The starting design is an 81-residue minibinder that lays its first strand alongside a strand of its target, human BTB/POZ domain-containing protein 19 (BTBD19). Every structure and effect on binding here is computed rather than measured, reflecting how a prediction model judges the interface.

Target: MEPLGLVVHGKAEPFSAALRSLVNNPRYSDVCFVVGQERQEVFAHRCLLACRCNFFQRLLGTEPGPGVPSPVVLSTVPTEAFLAVLEFLYTNSVKLYRHSVLEVLTAAVEYGLEELRELCLQFVVKVLDVDLVCEALQVAVTFGLGQLQERCVAFIEAHSQEALRTRGFLELSAAALLPLLRSDKLCVDEAELVRAARSWARVGAAVLERPVAEVAAPVVKELRLALLAPAELSALEEQNRQEPLIPVEQIVEAWKCHALRRGDEARGAPCRRRRGTLPREHHRFLDLSFK

Starting design: SKIVFIRIWAWRHDPERIIRYAWEEAREYAEEGYYVWIWIYGGTEEELRRILEALKELLEKAGLKVRVEIKDGTIWIEARE

Computed backbone of the complex, before any changes:
């Protein structure tokens, strides 16, 4: 017969507050991190890190000799995000902010903190807006976070014109941009999408020190040039002479579609309108393929 | 020993710049006695393999003990000595 016992609990907030007081506190600390580009020192406690995080358990348990703390340099993690990770490890709670949550999410993925990752994902979705969504999409694509990726794409589809004008859009990788350009659900005219792609490629060209055409090459086939009016396609040709973006063959195929008055039967390129765009006069004979 | 973690976003740089940067950082930190851990995210499978093969060769030729792994679109490199 087992004795009867009752689990009783002290107050959670004083307990949490005591542990929070150890975050970045040199008292009792036995490990120092050097964090971020500014190389800020952050003091921590091996026992709390190792018991709460398998990544830190392996990292800190592999010390080759007894006793001497070694600095651990985290060269690209912002200090604010790392302190949030420590607060979560020490207290099982953390205050998340819109400006830092993607870096906290990145750290949670890197350190294998599944619960913190899920909490960050829930927070990102809750605070998602036009100015955050592209950076969130980039993080989702980079780390294979399928649910976040779907939510970001859906948000951009509903706010297409605004999202395409953001700094976050201009900074997307080609891999993150492709799902957007493939979407039939974008609510943006194709001429505007071509302009957005050129702006995106210019920023990438400056950053990568490569020609615009090389940066755009992975994504330009997703542009549906047959949807452009003849005047718009002619303007694109002039722009392409001055700053090549799109292979001339792709422009030729769009002219063929107009000249033959059929969808892209000769080449198979997409002729579908983006959902939410109105039919235009020059789409009339392209729409025959949608009967 | 001291440890450094370096994160590189592969899609922000061409592969040759990544290889050069990672090589220079790893060599400099290893000369100061650090164990060097490098995470490289977000490249294509082909780009990541190219980077991994080149970095392993360069680091081993420099006399470093190197362990490398590709998992889930990420290169993990450990270099020491």
């Amino acid at each position: 017969m087992e004795p009867l016992g009752l689990v009783v609990h002290g107050k959670a907030e004083p307990f949490s507050a005591a542990l929070r007081s150890l975050v970045n506190n040199p008292r009792y600390s036995d490990v120092c991190f050097v964090v971020g580009q500014e190389r800020q020192e952050v003091f921590a406690h091996r026992c709390l890190l190792a018991c709460r995080c398998n990544f830190f358990q392996r990292l800190l348990g592999t010390e080759p000799g007894p006793g001497v703390p070694s600095p651990v340099v985290l060269s690209t993690v912002p200090t604010e995000a790392f302190l949030a990770v420590l607060e979560f490890l020490y207290t099982n709670s953390v205050k998340l902010y819109r400006h830092s949550v993607l870096e906290v999410l990145t750290a949670a993925v890197e350190y294998g903190l599944e619960e913190l990752r899920e909490l960050c994902l829930q927070f990102v979705v809750k605070v998602l807006d036009v100015d955050l969504v592209c950076e969130a999409l980039q993080v989702a694509v980079t780390f294979g976070l399928g649910q976040l990726q779907e939510r970001c794409v859906a948000f951009i589809e509903a706010h297409s014109q605004e999202a395409l004008r953001t700094r976050g859009f201009l900074e997307l990788s080609a891999a993150a941009l492709l799902p957007l350009l493939r979407s039939d659900k974008l609510c943006v005219d194709e001429a505007e999408l071509v302009r957005a792609a050129r702006s995106w490629a210019r920023v990438g060209a400056a950053v990568l020190e490569r020609p615009v055409a090389e940066v755009a090459a992975p994504v330009v086939k997703e542009l549906r040039l047959a949807l452009l009016a003849p005047a718009e396609l002619s303007a694109l040709e002039e722009q392409n002479r001055q700053e090549p973006l799109i292979p001339v063959e792709q422009i030729v195929e769009a002219w063929k579609c107009h000249a033959l008055r059929r969808g892209d039967e000769a080449r198979g390129a997409p002729c579908r309108r983006r959902r939410g765009t109105l039919p235009r006069e020059h789409h009339r004979f392209l729409d025959l393929s949608f009967k | 020993s001291k440890i450094v973690f370096i994160r590189i976003w592969a899609w922000r740089h061409d592969p040759e710049r990544i290889i050069r940067y990672a090589w220079e950082e790893a060599r400099e930190y290893a000369e100061e006695g650090y164990y060097v851990w490098i995470w490289i995210y977000g490249g294509t499978e082909e780009e990541l393999r190219r980077i991994l093969e080149a970095l392993k060769e360069l680091l081993e030729k420099a006399g470093l003990k190197v362990r490398v792994e590709i998992k889930d679109g990420t290169i993990w490199i450990e270099a020491r000595e």

Binder Ile3 and Phe5 form backbone hydrogen bonds with target Pro71, Val73 and Ser75. Binder Arg7 pairs with two target glutamates, while aromatic side chains cover neighboring helices. Each candidate alters the template, the best design so far.

## Candidate 1

Problem: Binder Trp39 rests against target Phe55 and Glu110. What does Trp39→Arg do?

Solution: The change is predicted to be neutral and is not kept. Arginine hydrogen-bonds to the backbone of target Glu110, perhaps offsetting the lost ring packing.

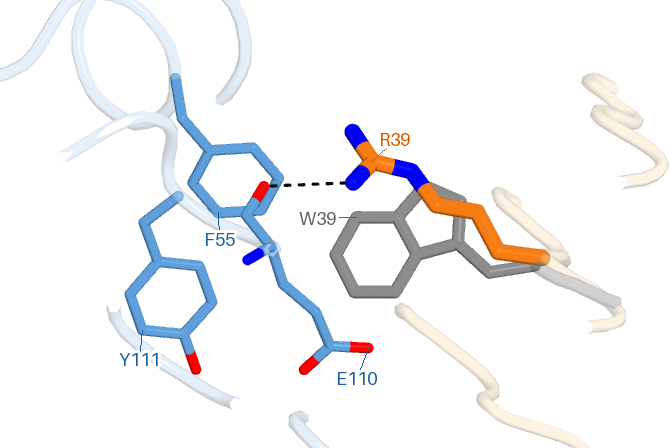
Trp39→Arg beside target Phe55, Glu110 and Tyr111, with the old side chain gray, the new one orange and target residues blue. In every panel, a dashed line is a polar contact in that particular model; only those that persist from model to model count as bonds in the text.

## Candidate 2

Problem: Binder Arg67 has no lasting contact with the target. Does Arg67→Glu matter?

Solution: It scores about level with the template, which stays. The glutamate only grazes target Arg58, probably too little for the opposite charges to help.

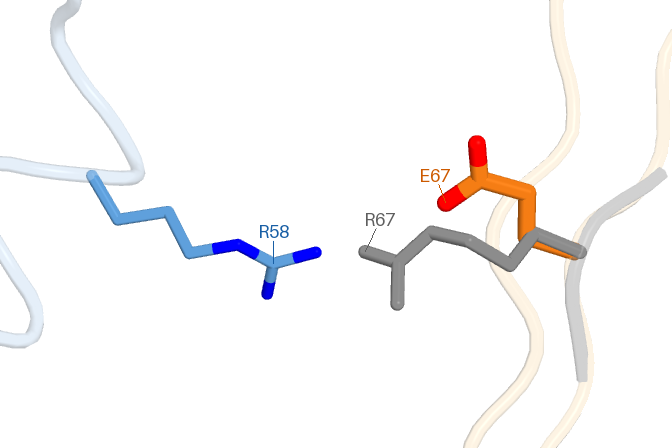
Arg67→Glu with target Arg58.

## Candidate 3

Problem: Binder Asp14, in a loop, brushes target Leu208. How does Asp14→Ser fare?

Solution: The calculation favors it, and it becomes the template. Serine settles against target Leu208 and hydrogen-bonds to Glu209. Replacing a negative charge with a small hydroxyl group plausibly suits this acidic neighbor.

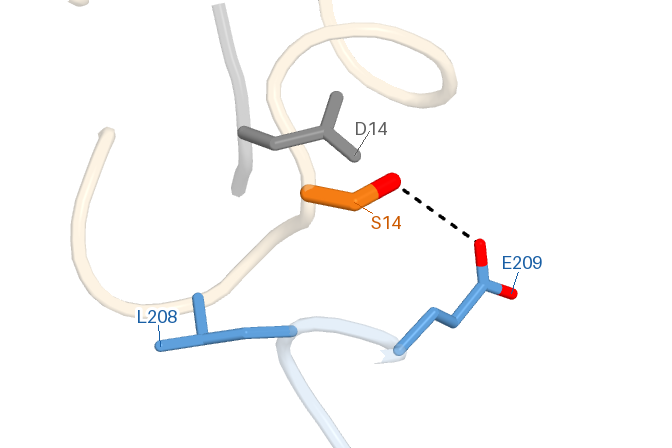
Asp14→Ser with target Leu208 and Glu209.

## Candidate 4

Problem: Binder Tyr29 hydrogen-bonds to target Arg39. On the binder's second strand, Trp39 covers target Phe55 and Glu110, while Tyr41 hydrogen-bonds to that glutamate and touches target Phe143. What follows from Tyr29→Trp, Trp39→Ala and Tyr41→Gln?

Solution: The set is expected to reduce affinity greatly and is dropped. Trp29 lies against target Arg39 and Val73, and Gln41 against target Glu110 and Phe143, but both tyrosine hydrogen bonds disappear, and Ala39 loses contact. Lost bonds and aromatic surface probably contribute, though no single change can be blamed.

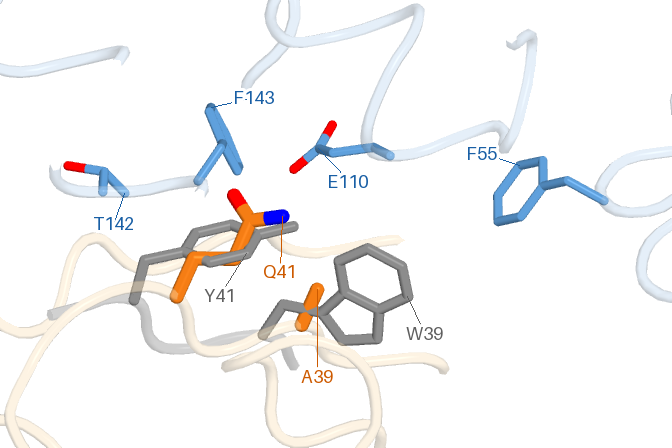
Tyr41→Gln and Trp39→Ala with target Phe55, Glu110, Thr142 and Phe143.

## Candidate 5

Problem: Binder Ile3 touches target Leu59, Arg7 forms salt bridges with target Glu103 and Glu110, Arg17 pairs with target Glu209, and Tyr41 meets target Glu110 and Phe143. What do Ile3→Trp, Arg7→Asn, Arg17→Tyr and Tyr41→Ala do together?

Solution: This candidate scores far below the template and is discarded. The binder cannot be placed reliably, so its new contacts are unknown. Removing two arginines that face acidic residues is one possible cause.

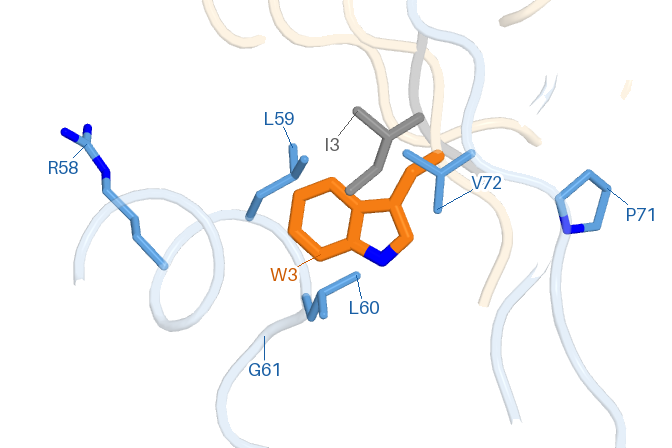
Ile3→Trp with target Arg58, Leu59, Pro71 and Val72.

## Candidate 6

Problem: Binder Trp39 lies on target Phe55 and Glu110, whereas the binder's strand residues Tyr35, Arg67 and Trp76 make no consistent target contact. What is the effect of Tyr35→Glu, Trp39→Arg, Arg67→Glu and Trp76→Tyr?

Solution: The combination is predicted to be beneficial, and all four changes enter the template. Binder Arg39 touches target Phe55 and hydrogen-bonds to the Glu110 backbone, while the other three stay off the interface. Binder Trp37 gains contact with target Arg58, and binder Phe5 with target Glu110. The changes at 39 and 67 each score as neutral alone on the starting design, so the gain may come from the other two or from the combined context.

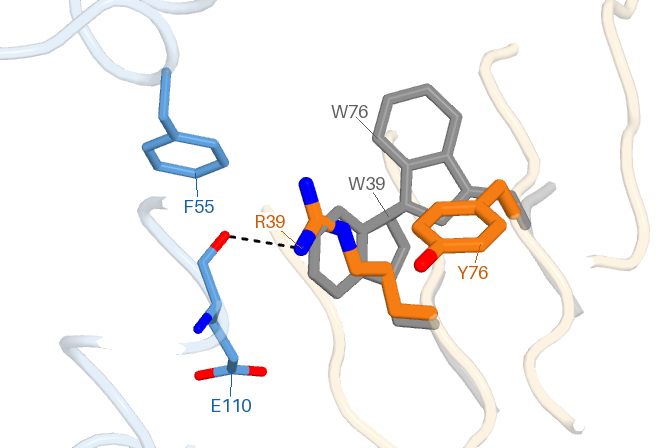
Trp39→Arg and Trp76→Tyr with target Phe55 and Glu110.

## Candidate 7

Problem: Binder Phe5, Trp37 and Arg39 all touch target Phe55. Phe5 also meets target Leu74 and Glu110, and Trp37 meets target Arg58 and Leu59. How do Phe5→Trp, Trp37→Tyr and Arg39→Phe fare?

Solution: They are strongly disfavored by the calculation, so the template stands. Trp5 preserves the strand pairing and contacts target Phe55, Leu59 and Leu74, but Tyr37 and Phe39 both disengage. Binder Glu78 also loses its salt bridge to target Arg58. Weaker support from the second strand may be responsible, although the bulkier Trp5 cannot be excluded.

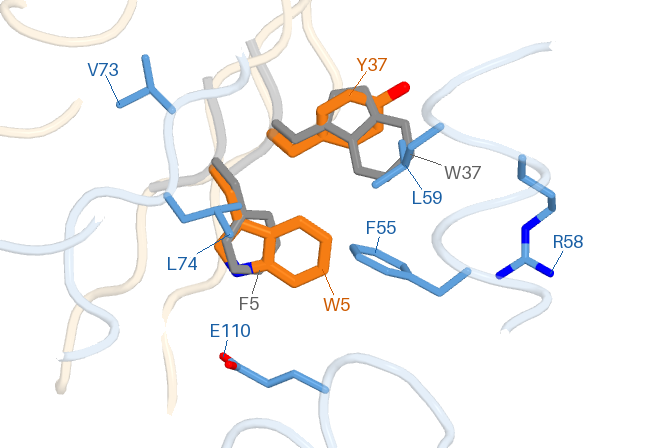
Phe5→Trp and Trp37→Tyr with target Phe55, Arg58, Leu59 and Leu74.

## Candidate 8

Problem: Binder Ile3 sits against target Leu59. In the binder's second helix, Glu47 pairs with target Arg210, and Arg50 has no regular target partner. What comes of Ile3→Phe, Glu47→Met and Arg50→Glu?

Solution: Predicted affinity hardly moves, and none is kept. Phe3 maintains the backbone bonds and the contact with target Leu59, while Met47 and Glu50 are unengaged. The lost salt bridge appears dispensable, unless new contacts from binder Trp11 and Ser14 compensate.

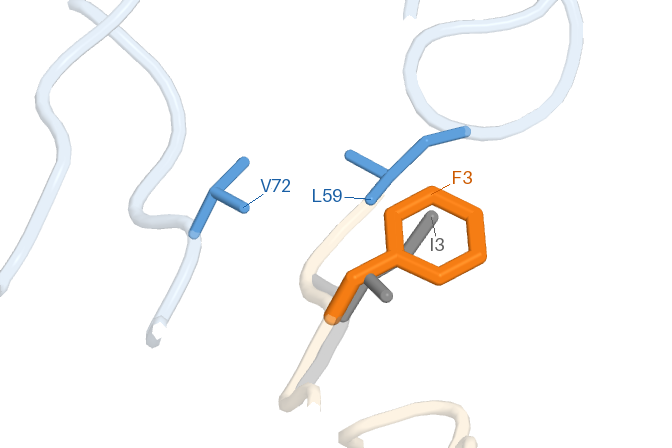
Ile3→Phe with target Leu59 and Val72.

## Candidate 9

Problem: Binder Lys2 leans on target Pro71; binder Val36 and Glu45 lack stable target contacts. What do Lys2→Thr, Val36→Ile and Glu45→Pro do?

Solution: The calculation finds them neutral, leaving the template unchanged. Thr2 shifts to target Ser70 and Val72, apparently an even trade, and the other two remain outside the interface.

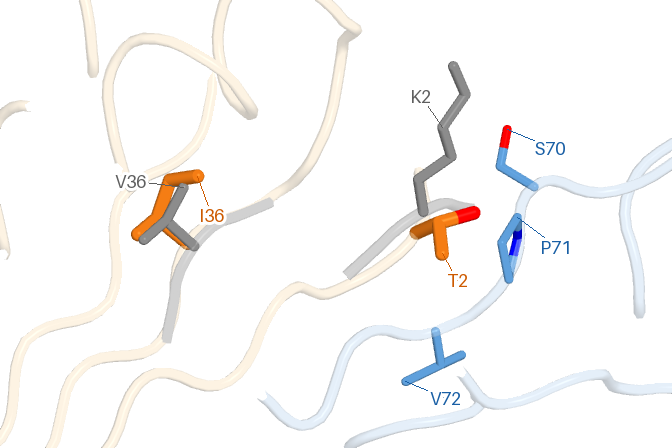
Lys2→Thr and Val36→Ile with target Ser70, Pro71 and Val72.

## Candidate 10

Problem: The binder's loop residue Trp11 spans target Gln138, Thr142 and Ser173. What happens with Trp11→Asn?

Solution: It scores much like the template and is not adopted. Of those partners, asparagine retains only Ser173, while binder Arg12 gains a hydrogen bond to the backbone of target Glu171. The large ring seems less important than its reach suggests.

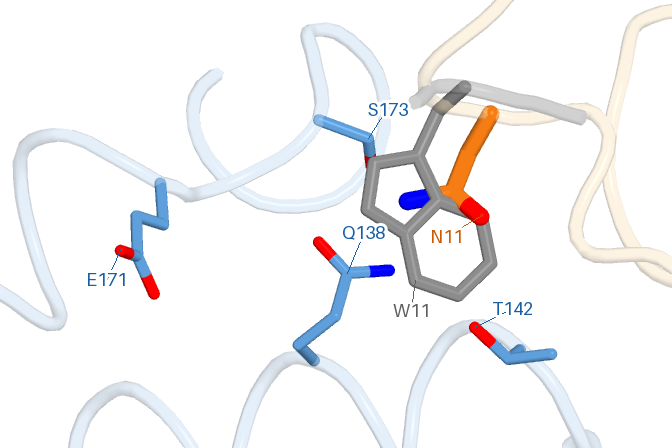
Trp11→Asn with target Gln138, Thr142, Glu171 and Ser173.

## Candidate 11

Problem: Binder Lys2 touches target Pro71, and binder Arg50 has no settled target contact. How do the charge reversals Lys2→Glu and Arg50→Glu fare?

Solution: No appreciable effect on affinity is expected, and the template stays. Glu2 rests on target Ser70, and Glu50 finds no partner. Neither position forms a salt bridge to the target, which may explain the tolerance.

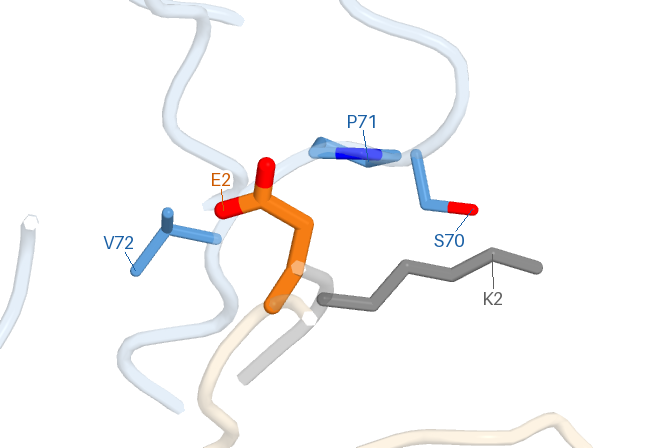
Lys2→Glu with target Ser70, Pro71 and Val72.

## Candidate 12

Problem: In the binder's loops, Lys2 contacts target Pro71, Arg12 skims target Val207 and Leu208, and Thr44 makes no persistent target contact. What results from Lys2→Thr, Arg12→Lys and Thr44→Ser?

Solution: The candidate scores slightly above the template and replaces it. Thr2 meets target Ser70 and Val72, Lys12 just reaches target Val207, and Ser44 remains unengaged. Binder Tyr34 gains a hydrogen bond to the backbone of target Pro71. That bond and the Thr2 contacts also appear in the neutral Candidate 9, so they do not readily explain this small gain.

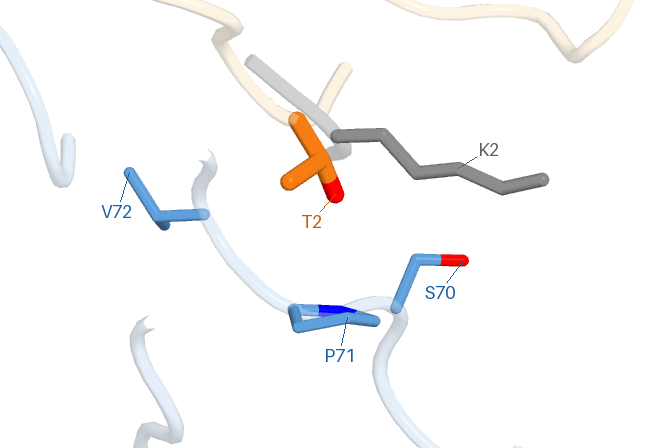
Lys2→Thr with target Ser70, Pro71 and Val72.

## Candidate 13

Problem: Glu16, in the binder's first helix, forms a salt bridge with target Arg210. What does Glu16→Asp do?

Solution: The prediction is neutral, and glutamate stays. The shorter aspartate loses the bridge, while the binder's amino terminus picks up contacts with target Thr62. The bridge may contribute little, or those contacts may offset it.

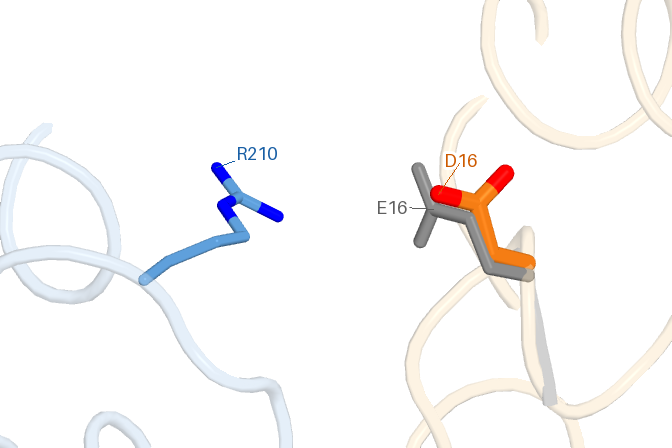
Glu16→Asp with target Arg210.

## Candidate 14

Problem: Binder Arg7 pairs with target Glu103 and Glu110 and hydrogen-bonds to target Ser75 and Thr76. How does Arg7→Leu fare?

Solution: It is predicted to be severely deleterious, and arginine stays. No dependable bound arrangement emerges. Leucine offers neither charge nor side-chain hydrogen bonds, so this single change suggests that Arg7 is an anchor, whose loss could also account for Candidate 5.

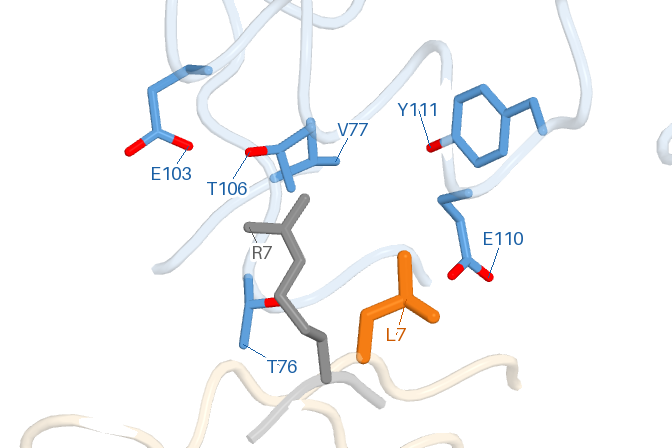
Arg7→Leu with target Thr76, Glu103, Thr106 and Glu110.

## The design and its lessons

The best design is Candidate 12, which scores far above the start and has a confidently predicted interface. It carries Lys2→Thr, Arg12→Lys, Asp14→Ser, Tyr35→Glu, Trp39→Arg, Thr44→Ser, Arg67→Glu and Trp76→Tyr.

Final design: STIVFIRIWAWKHSPERIIRYAWEEAREYAEEGYEVWIRIYGGSEEELRRILEALKELLEKAGLKVEVEIKDGTIYIEARE

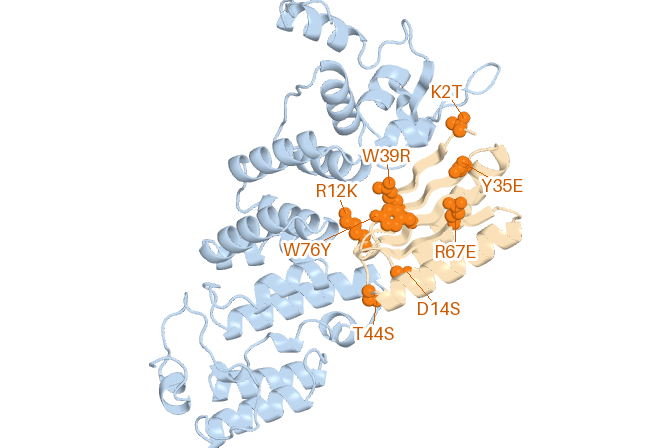
The final complex, with the target pale blue, the binder pale orange and side chains that differ from the start as orange spheres.

The predictions favor a binder strand paired with target Val73 and Ser75, bearing hydrophobic side chains at positions 3 and 5 for target Leu59, Phe55 and Leu74. Most clearly, they favor arginine at binder position 7, facing target Glu103 and Glu110. On the second strand, the favored design uses Trp37 to cover target Phe55, Arg58 and Leu59, and Tyr41 to engage target Glu110 and Phe143, with either arginine or tryptophan serving at 39. Serine is preferred to aspartate at binder position 14.

Binder positions 2, 11, 16, 47 and 50 appear tolerant of the substitutions tried. The calculations argue against removing the charge at position 7 and, on the evidence of grouped changes, against giving up several second-strand contacts at once.